# Side-chain swaps in a nanobody against a trypanosomatid acyl carrier protein

The target was an acyl carrier protein from Trypanosomatidae.

Target sequence: GSHMNDVLTRVLEVVKNFEKVDASKVTPESHFVKDLGLNALDVVEVVFAIEQEFILDIPDHDAEKIQSIPDAVEYIAQNPMAK

Starting nanobody, numbered sequentially along the chain: QVQLQESGGGLVQAGGSLRLSCAASGNISGIRVMGWYRQAPGKERELVASIVGESLTVYADSVKGRFTISRDNAKNTVYLQMNSLKPEDTAVYYCAAAKKGKYYSIRKLTDKTGYWGQGTQVTVSS

In silico complex, binder last:
Amino acid sequence: GSHMNDVLTRVLEVVKNFEKVDASKVTPESHFVKDLGLNALDVVEVVFAIEQEFILDIPDHDAEKIQSIPDAVEYIAQNPMAK
Amino acid sequence: QVQLQESGGGLVQAGGSLRLSCAASGNISGIRVMGWYRQAPGKERELVASIVGESLTVYADSVKGRFTISRDNAKNTVYLQMNSLKPEDTAVYYCAAAKKGKYYSIRKLTDKTGYWGQGTQVTVSS
């Protein structure tokens, strides 16, 4: 519904605006490393930017599992603290 | 207000080791990121290593395998163990911290988004 659309739209914008990401390559299915060419530090930075967008502190073990836009959307959409 | 006090810099021969310390004091509630940045003459300040959240550590590629960041939570202190030092590591090393809920990049903390120490000189001679 509109909640899932809102989460996806905001995650896409965060990722598209990340300095090292080519915005034209970003899709709702993009993998940060495989599709967007990001390294380990870049992935931490992207997940951190997502935290800031949704005003979250994502625990380390959850953050490590977020490797793609679908991973991020799923985590955020199911998180009751996400704003 | 957060105050950061660095120590441990100095002059060392290539191949040597140094350990930097940074103690945080003041209103430290809510610090989300704490780590080390360095600036060599004529260059932009760059991330060296940082602890994010509880225990997630990140490193610049140029220091991976040689530097280790760690934290003593009881003392609100982070450490940077620098081994196998190279002349290219010569720089002023700054401790920095940032609180949660502020929009910022770990790689690009600024005076507006982070709290900064005064810096400690590390000089590696060949």

All structures and outcomes here came from computational prediction, and none was measured.

## 1. K102Y

The K102Y variant was predicted to bind more weakly than the starting design. In the binder's CDR3 loop, K102 had only grazed the target's Q52, and with tyrosine there the complex could not be modelled reliably. So light a contact does little to explain the loss. The starting design remained the running best.

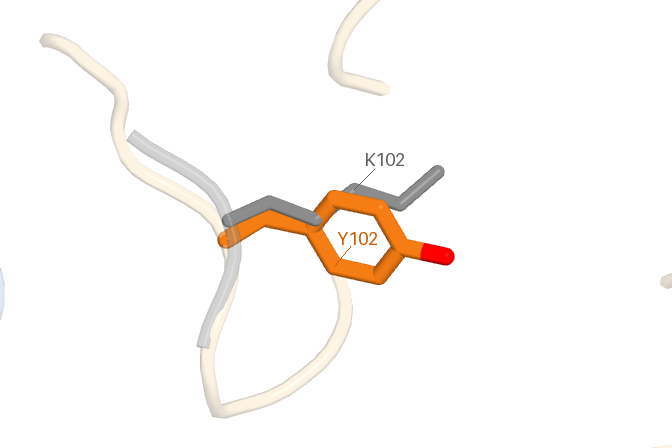
K102Y overlaid on the earlier pose, with the old side chain gray and the new one orange; target residues, blue in the close-ups, are too distant to be drawn here. These views use one predicted model apiece and draw its polar contacts as dashes; a bond that most other predictions lack is treated as absent in the text.

## 2. L56V

Swapping in L56V weakened predicted binding. L56, in CDR2, had rested against the target's V44 and made a backbone hydrogen bond to its D60. The variant had no dependable placement. Valine is shorter and branches closer to the backbone, so it may have fallen short of the target surface or strained the loop.

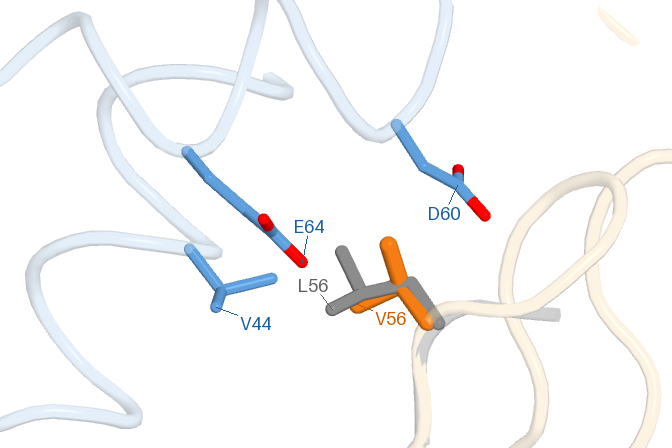
L56V overlaid on the earlier pose, with target residues V44, D60 and E64.

## 3. R32K + Y103A + Y104A + S105H

This variant was predicted to bind more weakly than the running best. R32, in CDR1, had lain against the target's F48 and D57, formed salt bridges with E51 and D57, and hydrogen-bonded to the backbone of I58. In CDR3, Y103 and Y104 had leaned on the target's Q52 and F48 respectively, both making backbone hydrogen bonds to Q52, while S105 had hydrogen-bonded to E45.

No trustworthy arrangement emerged. Lysine keeps arginine's charge but lacks its broad hydrogen-bonding head, and the alanines removed aromatic surface. Either could have mattered, as could the histidine.

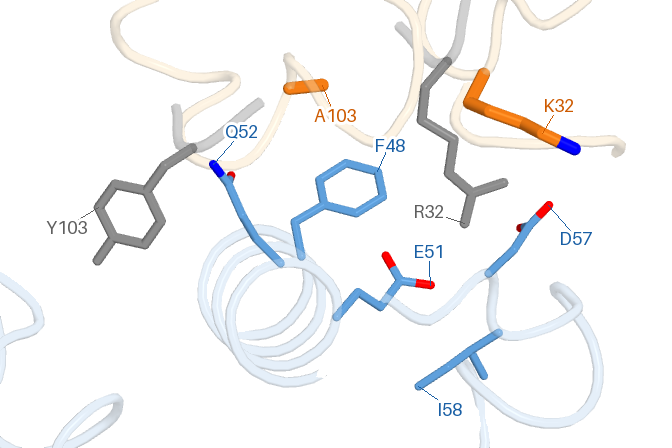
R32K and Y103A, with target residues F48, E51, Q52, D57 and I58.

## 4. S105P + K108G

With S105P + K108G, predicted binding was much weaker. Both residues had faced acidic groups on the target, S105 hydrogen-bonding to E45 and K108 forming a salt bridge with E19. The variant's position was uncertain, but neither new side chain could have supplied those interactions. Proline also restricts a backbone while glycine loosens it, so CDR3 may have changed shape.

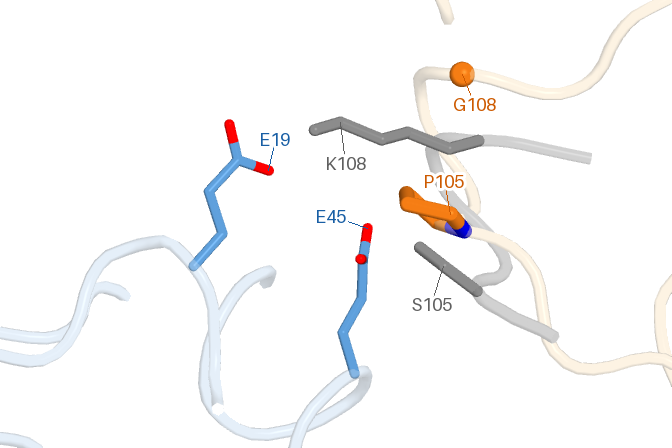
S105P and K108G, with target residues E19 and E45.

## 5. I106M + R107K

The I106M + R107K variant was expected to bind far more weakly. I106 had nestled against the target's E45 and F48. R107 had touched L41 and formed salt bridges with D42 and E45, despite lying near the target's positively charged K20. Both binder residues had also made backbone hydrogen bonds to E45.

The swaps preserved hydrophobicity and charge, yet no reliable complex was found. This suggests that shape mattered too, whether isoleucine's compact branching or arginine's ability to span neighboring carboxylates.

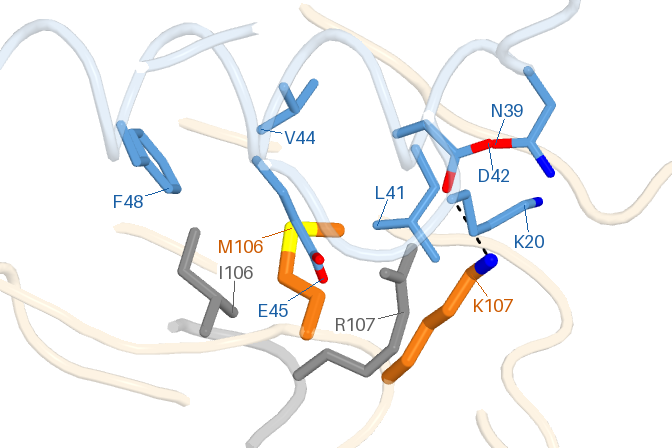
I106M and R107K, with target residues K20, N39, L41, D42, V44, E45 and F48.

## 6. L56E + K102T

Predicted binding fell sharply with L56E + K102T, and the modelled placement was unreliable. Glutamate put a negative charge where leucine had met the target's hydrophobic V44, close to the acidic D60. Threonine removed a positive charge that had lightly brushed the target's Q52. Both swaps made the binder more negative against an acidic surface, a plausible cause, although their effects were not separated.

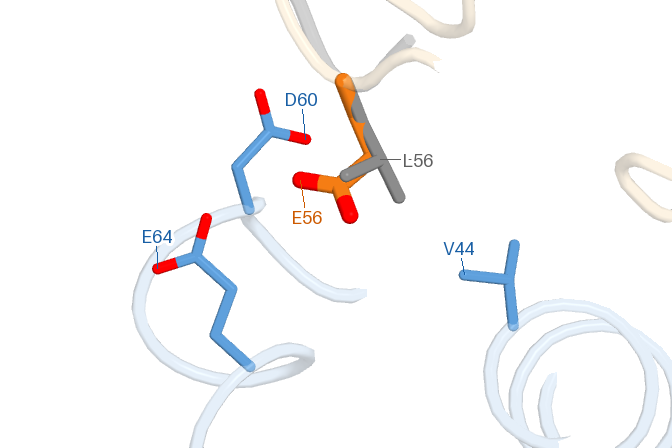
L56E overlaid on the earlier pose, with target residues V44, D60 and E64.

## 7. R32H + Y59W + K100V + I106L

Together, these swaps were predicted to weaken binding greatly. Histidine, short and mostly neutral, was a poor chemical substitute for R32 beside the target's E51 and D57, and valine could not keep the salt bridge from K100 in CDR3 to D57. Leucine reshaped the side chain that had met the target's E45 and F48, while tryptophan enlarged Y59, a CDR2 residue that had scarcely reached L41. With no credible complex to inspect, the lost positive charge was only one possible explanation.

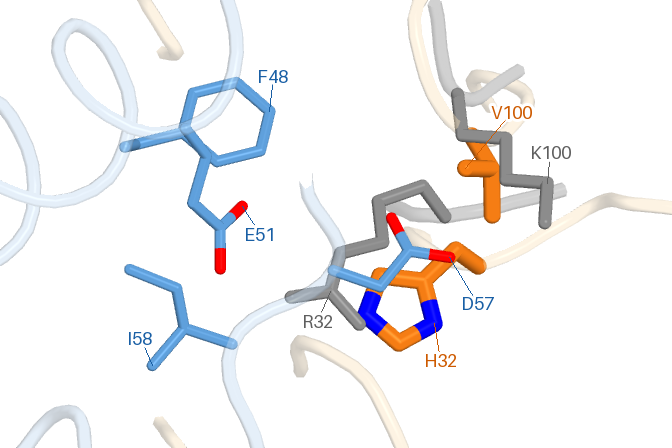
R32H and K100V overlaid on the earlier pose, with target residues F48, E51, D57 and I58.

## 8. R32H + S105P

R32H + S105P also gave much weaker predicted binding. It removed the arginine that had paired with the target's E51 and D57 and the serine hydroxyl that had bonded to E45, and the binder could not be placed with confidence. Each swap had now appeared in two unfavorable variants, but never alone, so either or both could have been responsible.

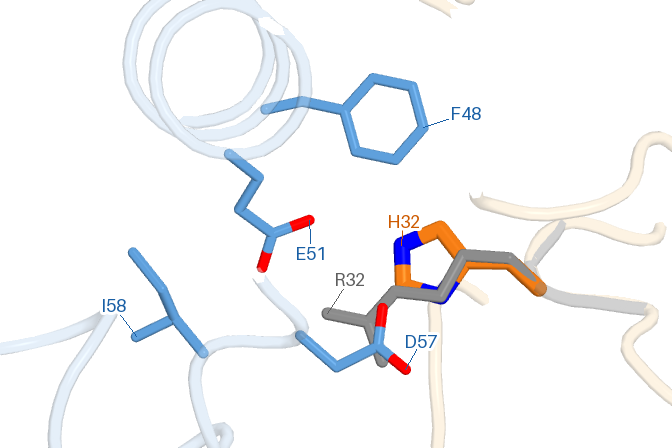
R32H overlaid on the earlier pose, with target residues F48, E51, D57 and I58.

## 9. R32Y + V58I + Y104S + S105I

This combination was predicted to bind far more weakly, leaving the starting design as the running best. Tyrosine could not replace R32's salt bridges, serine took away the Y104 ring that had lain against the target's F48, and isoleucine lacked S105's hydroxyl for E45. V58I added bulk where CDR2 had met the target's L41 and V44. The complex was too uncertain to show which disturbance counted most.

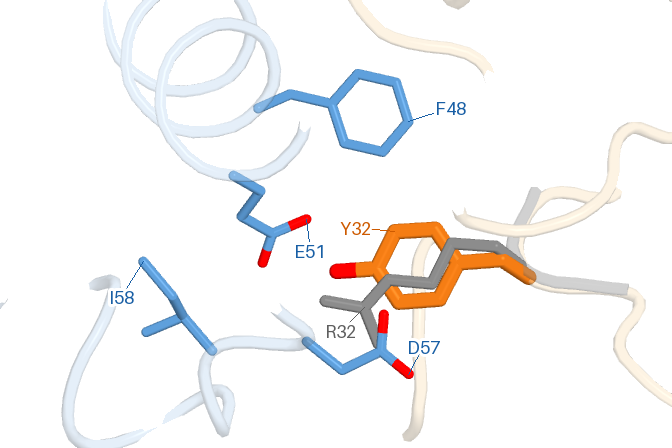
R32Y overlaid on the earlier pose, with target residues F48, E51, D57 and I58.

## 10. Y59G + S105Y

The Y59G + S105Y variant was predicted to bind more tightly, and it became the running best. Glycine gave up Y59's faint contact with the target's L41. At binder position 105, tyrosine traded serine's hydrogen bond for packing against the target's E45 and F18, a hydrophobic loop residue that serine had not reached. That added surface was the likelier source of the gain, though the glycine may have contributed.

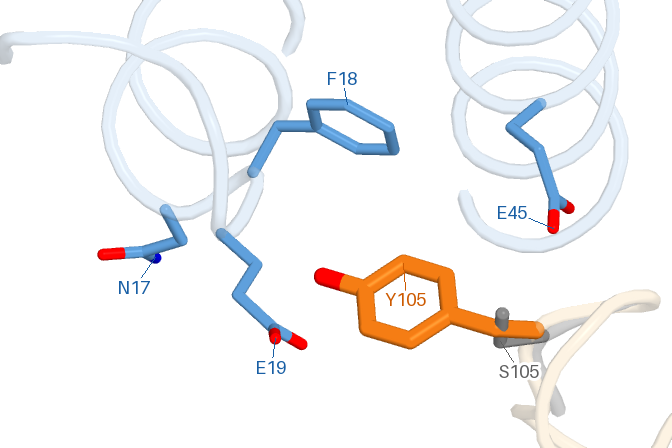
S105Y, with target residues N17, F18, E19 and E45.

## 11. M34I + T57R + G59Y + Y105S

Relative to the new running best, this variant was predicted to bind more weakly. Binder positions 34 and 57 made no consistent contact with the target before or after. The other swaps restored the starting residues: Y59 again grazed the target's L41, while S105 lost F18 and only skimmed E45. The binder's R32 also stopped packing against the target's D57. The result fitted a benefit from filling the space beside F18, without isolating it.

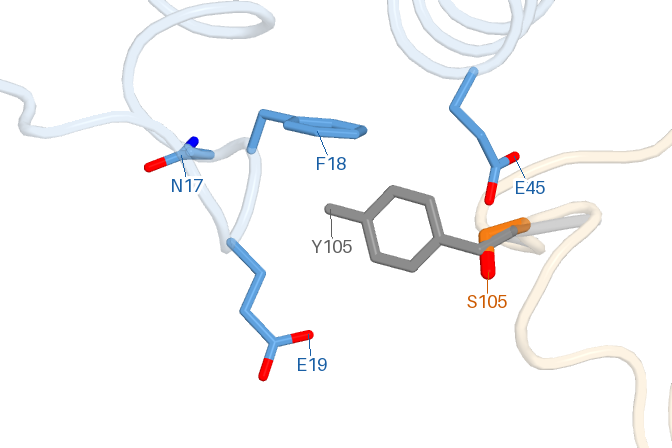
Y105S, with target residues N17, F18, E19 and E45.

## 12. S55P

On its own, S55P made predicted binding much weaker. S55, in CDR2, had hydrogen-bonded to the target's D60 through both its backbone and its side chain, and the variant yielded no reliable complex. Proline has neither a backbone NH nor a hydroxyl to donate, and it constrains the loop. It probably disrupted the hold on D60.

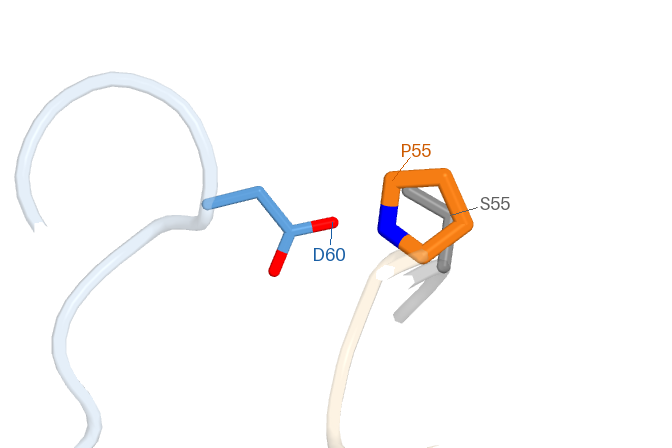
S55P overlaid on the earlier pose, with target residue D60.

## 13. E54R + T57R + K102G + Y105S

A large drop in predicted binding followed these swaps. The binder's E54 and K102 had been only marginally in contact with the target's D60 and Q52 respectively, and T57 had no lasting partner. Y105S removed the ring that had met the target's F18 and E45. The variant's placement was uncertain, and these contacts did not fully explain the size of the drop. Adding arginines was evidently not enough, even against an acidic target.

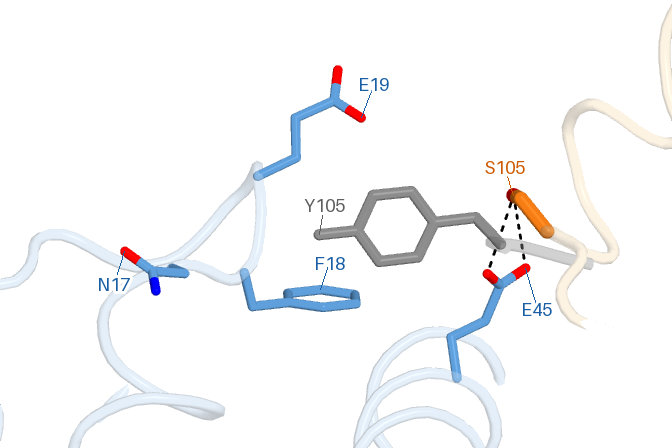
Y105S, with target residues N17, F18, E19 and E45.

## 14. Y103K

With Y103K alone, the design was predicted to bind much more tightly and took over as the running best. In the previous running best, Y103 had lain against the target's Q52 and E53 and hydrogen-bonded to E53. Lysine kept the packing against Q52 and formed a salt bridge with E53, and the binder's neighboring K102 gained a backbone hydrogen bond to Q52.

Lysine's hydrocarbon stem can lie along a surface while its charged tip meets a carboxylate, which probably suited this site. As a single swap, it could be credited with the gain.

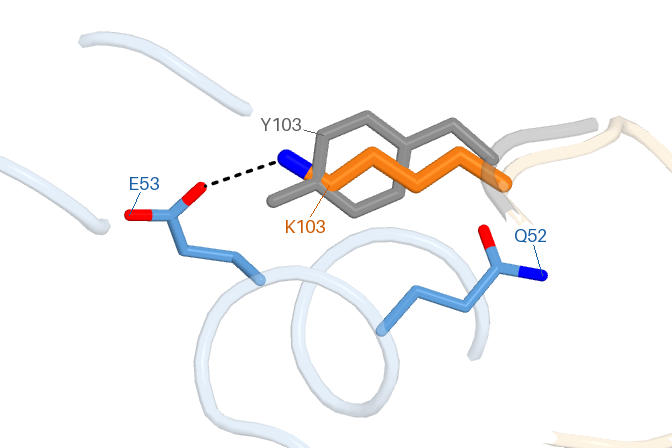
Y103K, with target residues Q52 and E53.

## 15. Y105F

Y105F was predicted to bind more weakly than the running best. Phenylalanine sat against the target's F18 and E45 just as tyrosine had, so the contacts did not explain the difference. Only the hydroxyl had been removed, suggesting that this position, flanked by target glutamates, preferred a polar tip on a large side chain.

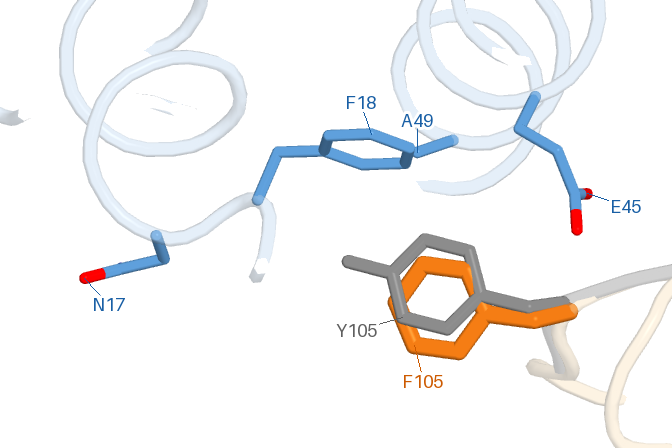
Y105F, with target residues N17, F18, E45 and A49.

## 16. S55N + K102Y + Y105R + G114A

Tighter binding was predicted for this variant, which became the running best. R105 preserved the packing against the target's F18 and E45 and added a salt bridge with E19. N55 kept the backbone hydrogen bond to the target's D60 but lost the side-chain one. Y102 retained the backbone hydrogen bond to Q52, and position 114 in CDR3 still had no steady target partner.

The new salt bridge was the most visible explanation, though no swap was isolated. K102Y had been unfavorable alone in the starting design, so either its effect depended on its surroundings or the other swaps outweighed it.

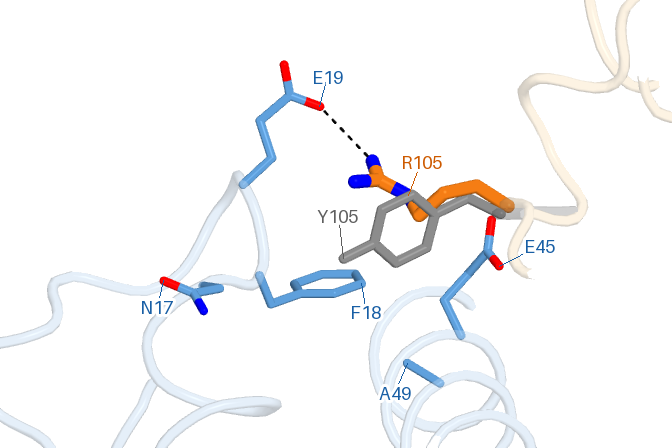
Y105R, with target residues N17, F18, E19, E45 and A49.

## The overall best design

Variant 16 was the overall best, with a confidently modelled interface and much tighter predicted binding than the start. It carried S55N + Y59G + K102Y + Y103K + S105R + G114A.

Final sequence: QVQLQESGGGLVQAGGSLRLSCAASGNISGIRVMGWYRQAPGKERELVASIVGENLTVGADSVKGRFTISRDNAKNTVYLQMNSLKPEDTAVYYCAAAKKGYKYRIRKLTDKTAYWGQGTQVTVSS

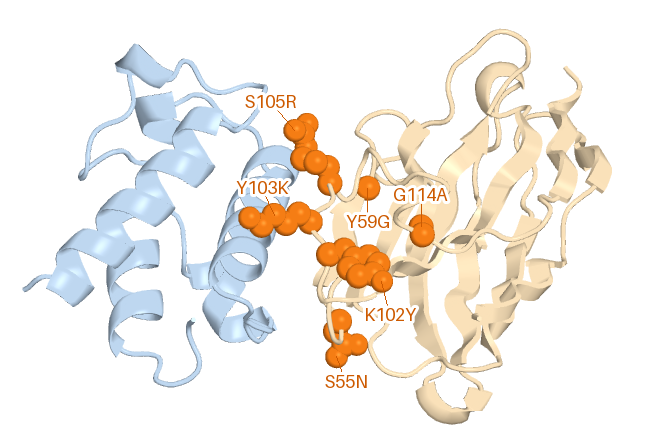
The final complex, with the target pale blue, the binder pale orange and the side chains that differ from the start as orange spheres.

## What this target wants from a binder

The predictions favored hydrophobic cover for the target's F48, supplied by the binder's V33, V52, Y104 and I106 along with R32. The target's L41 was met by L47, V58 and R107, and its V44 by V58.

Around that patch, they favored positive side chains placed at particular target carboxylates: R32 at E51, K100 at D57, K103 at E53, R107 at D42 and E45, and R105 and K108 at E19. Lysine at 103 had the clearest individual support. Position 105 seemed to want a side chain long enough to reach the target's F18, ending in a polar or positive group.

Backbone hydrogen bonds completed the modelled interface, from binder positions 55 and 56 to the target's D60, from 102 and 104 to Q52, and from 106 and 107 to E45. The predictions favored keeping leucine at 56, which finally lay against the target's E64, and disfavored proline at 55 and phenylalanine in place of tyrosine at 105. Every variant that replaced R32, Y104, I106 or R107 was also predicted to bind more weakly, even with similar side chains, although those swaps were only tried in combinations.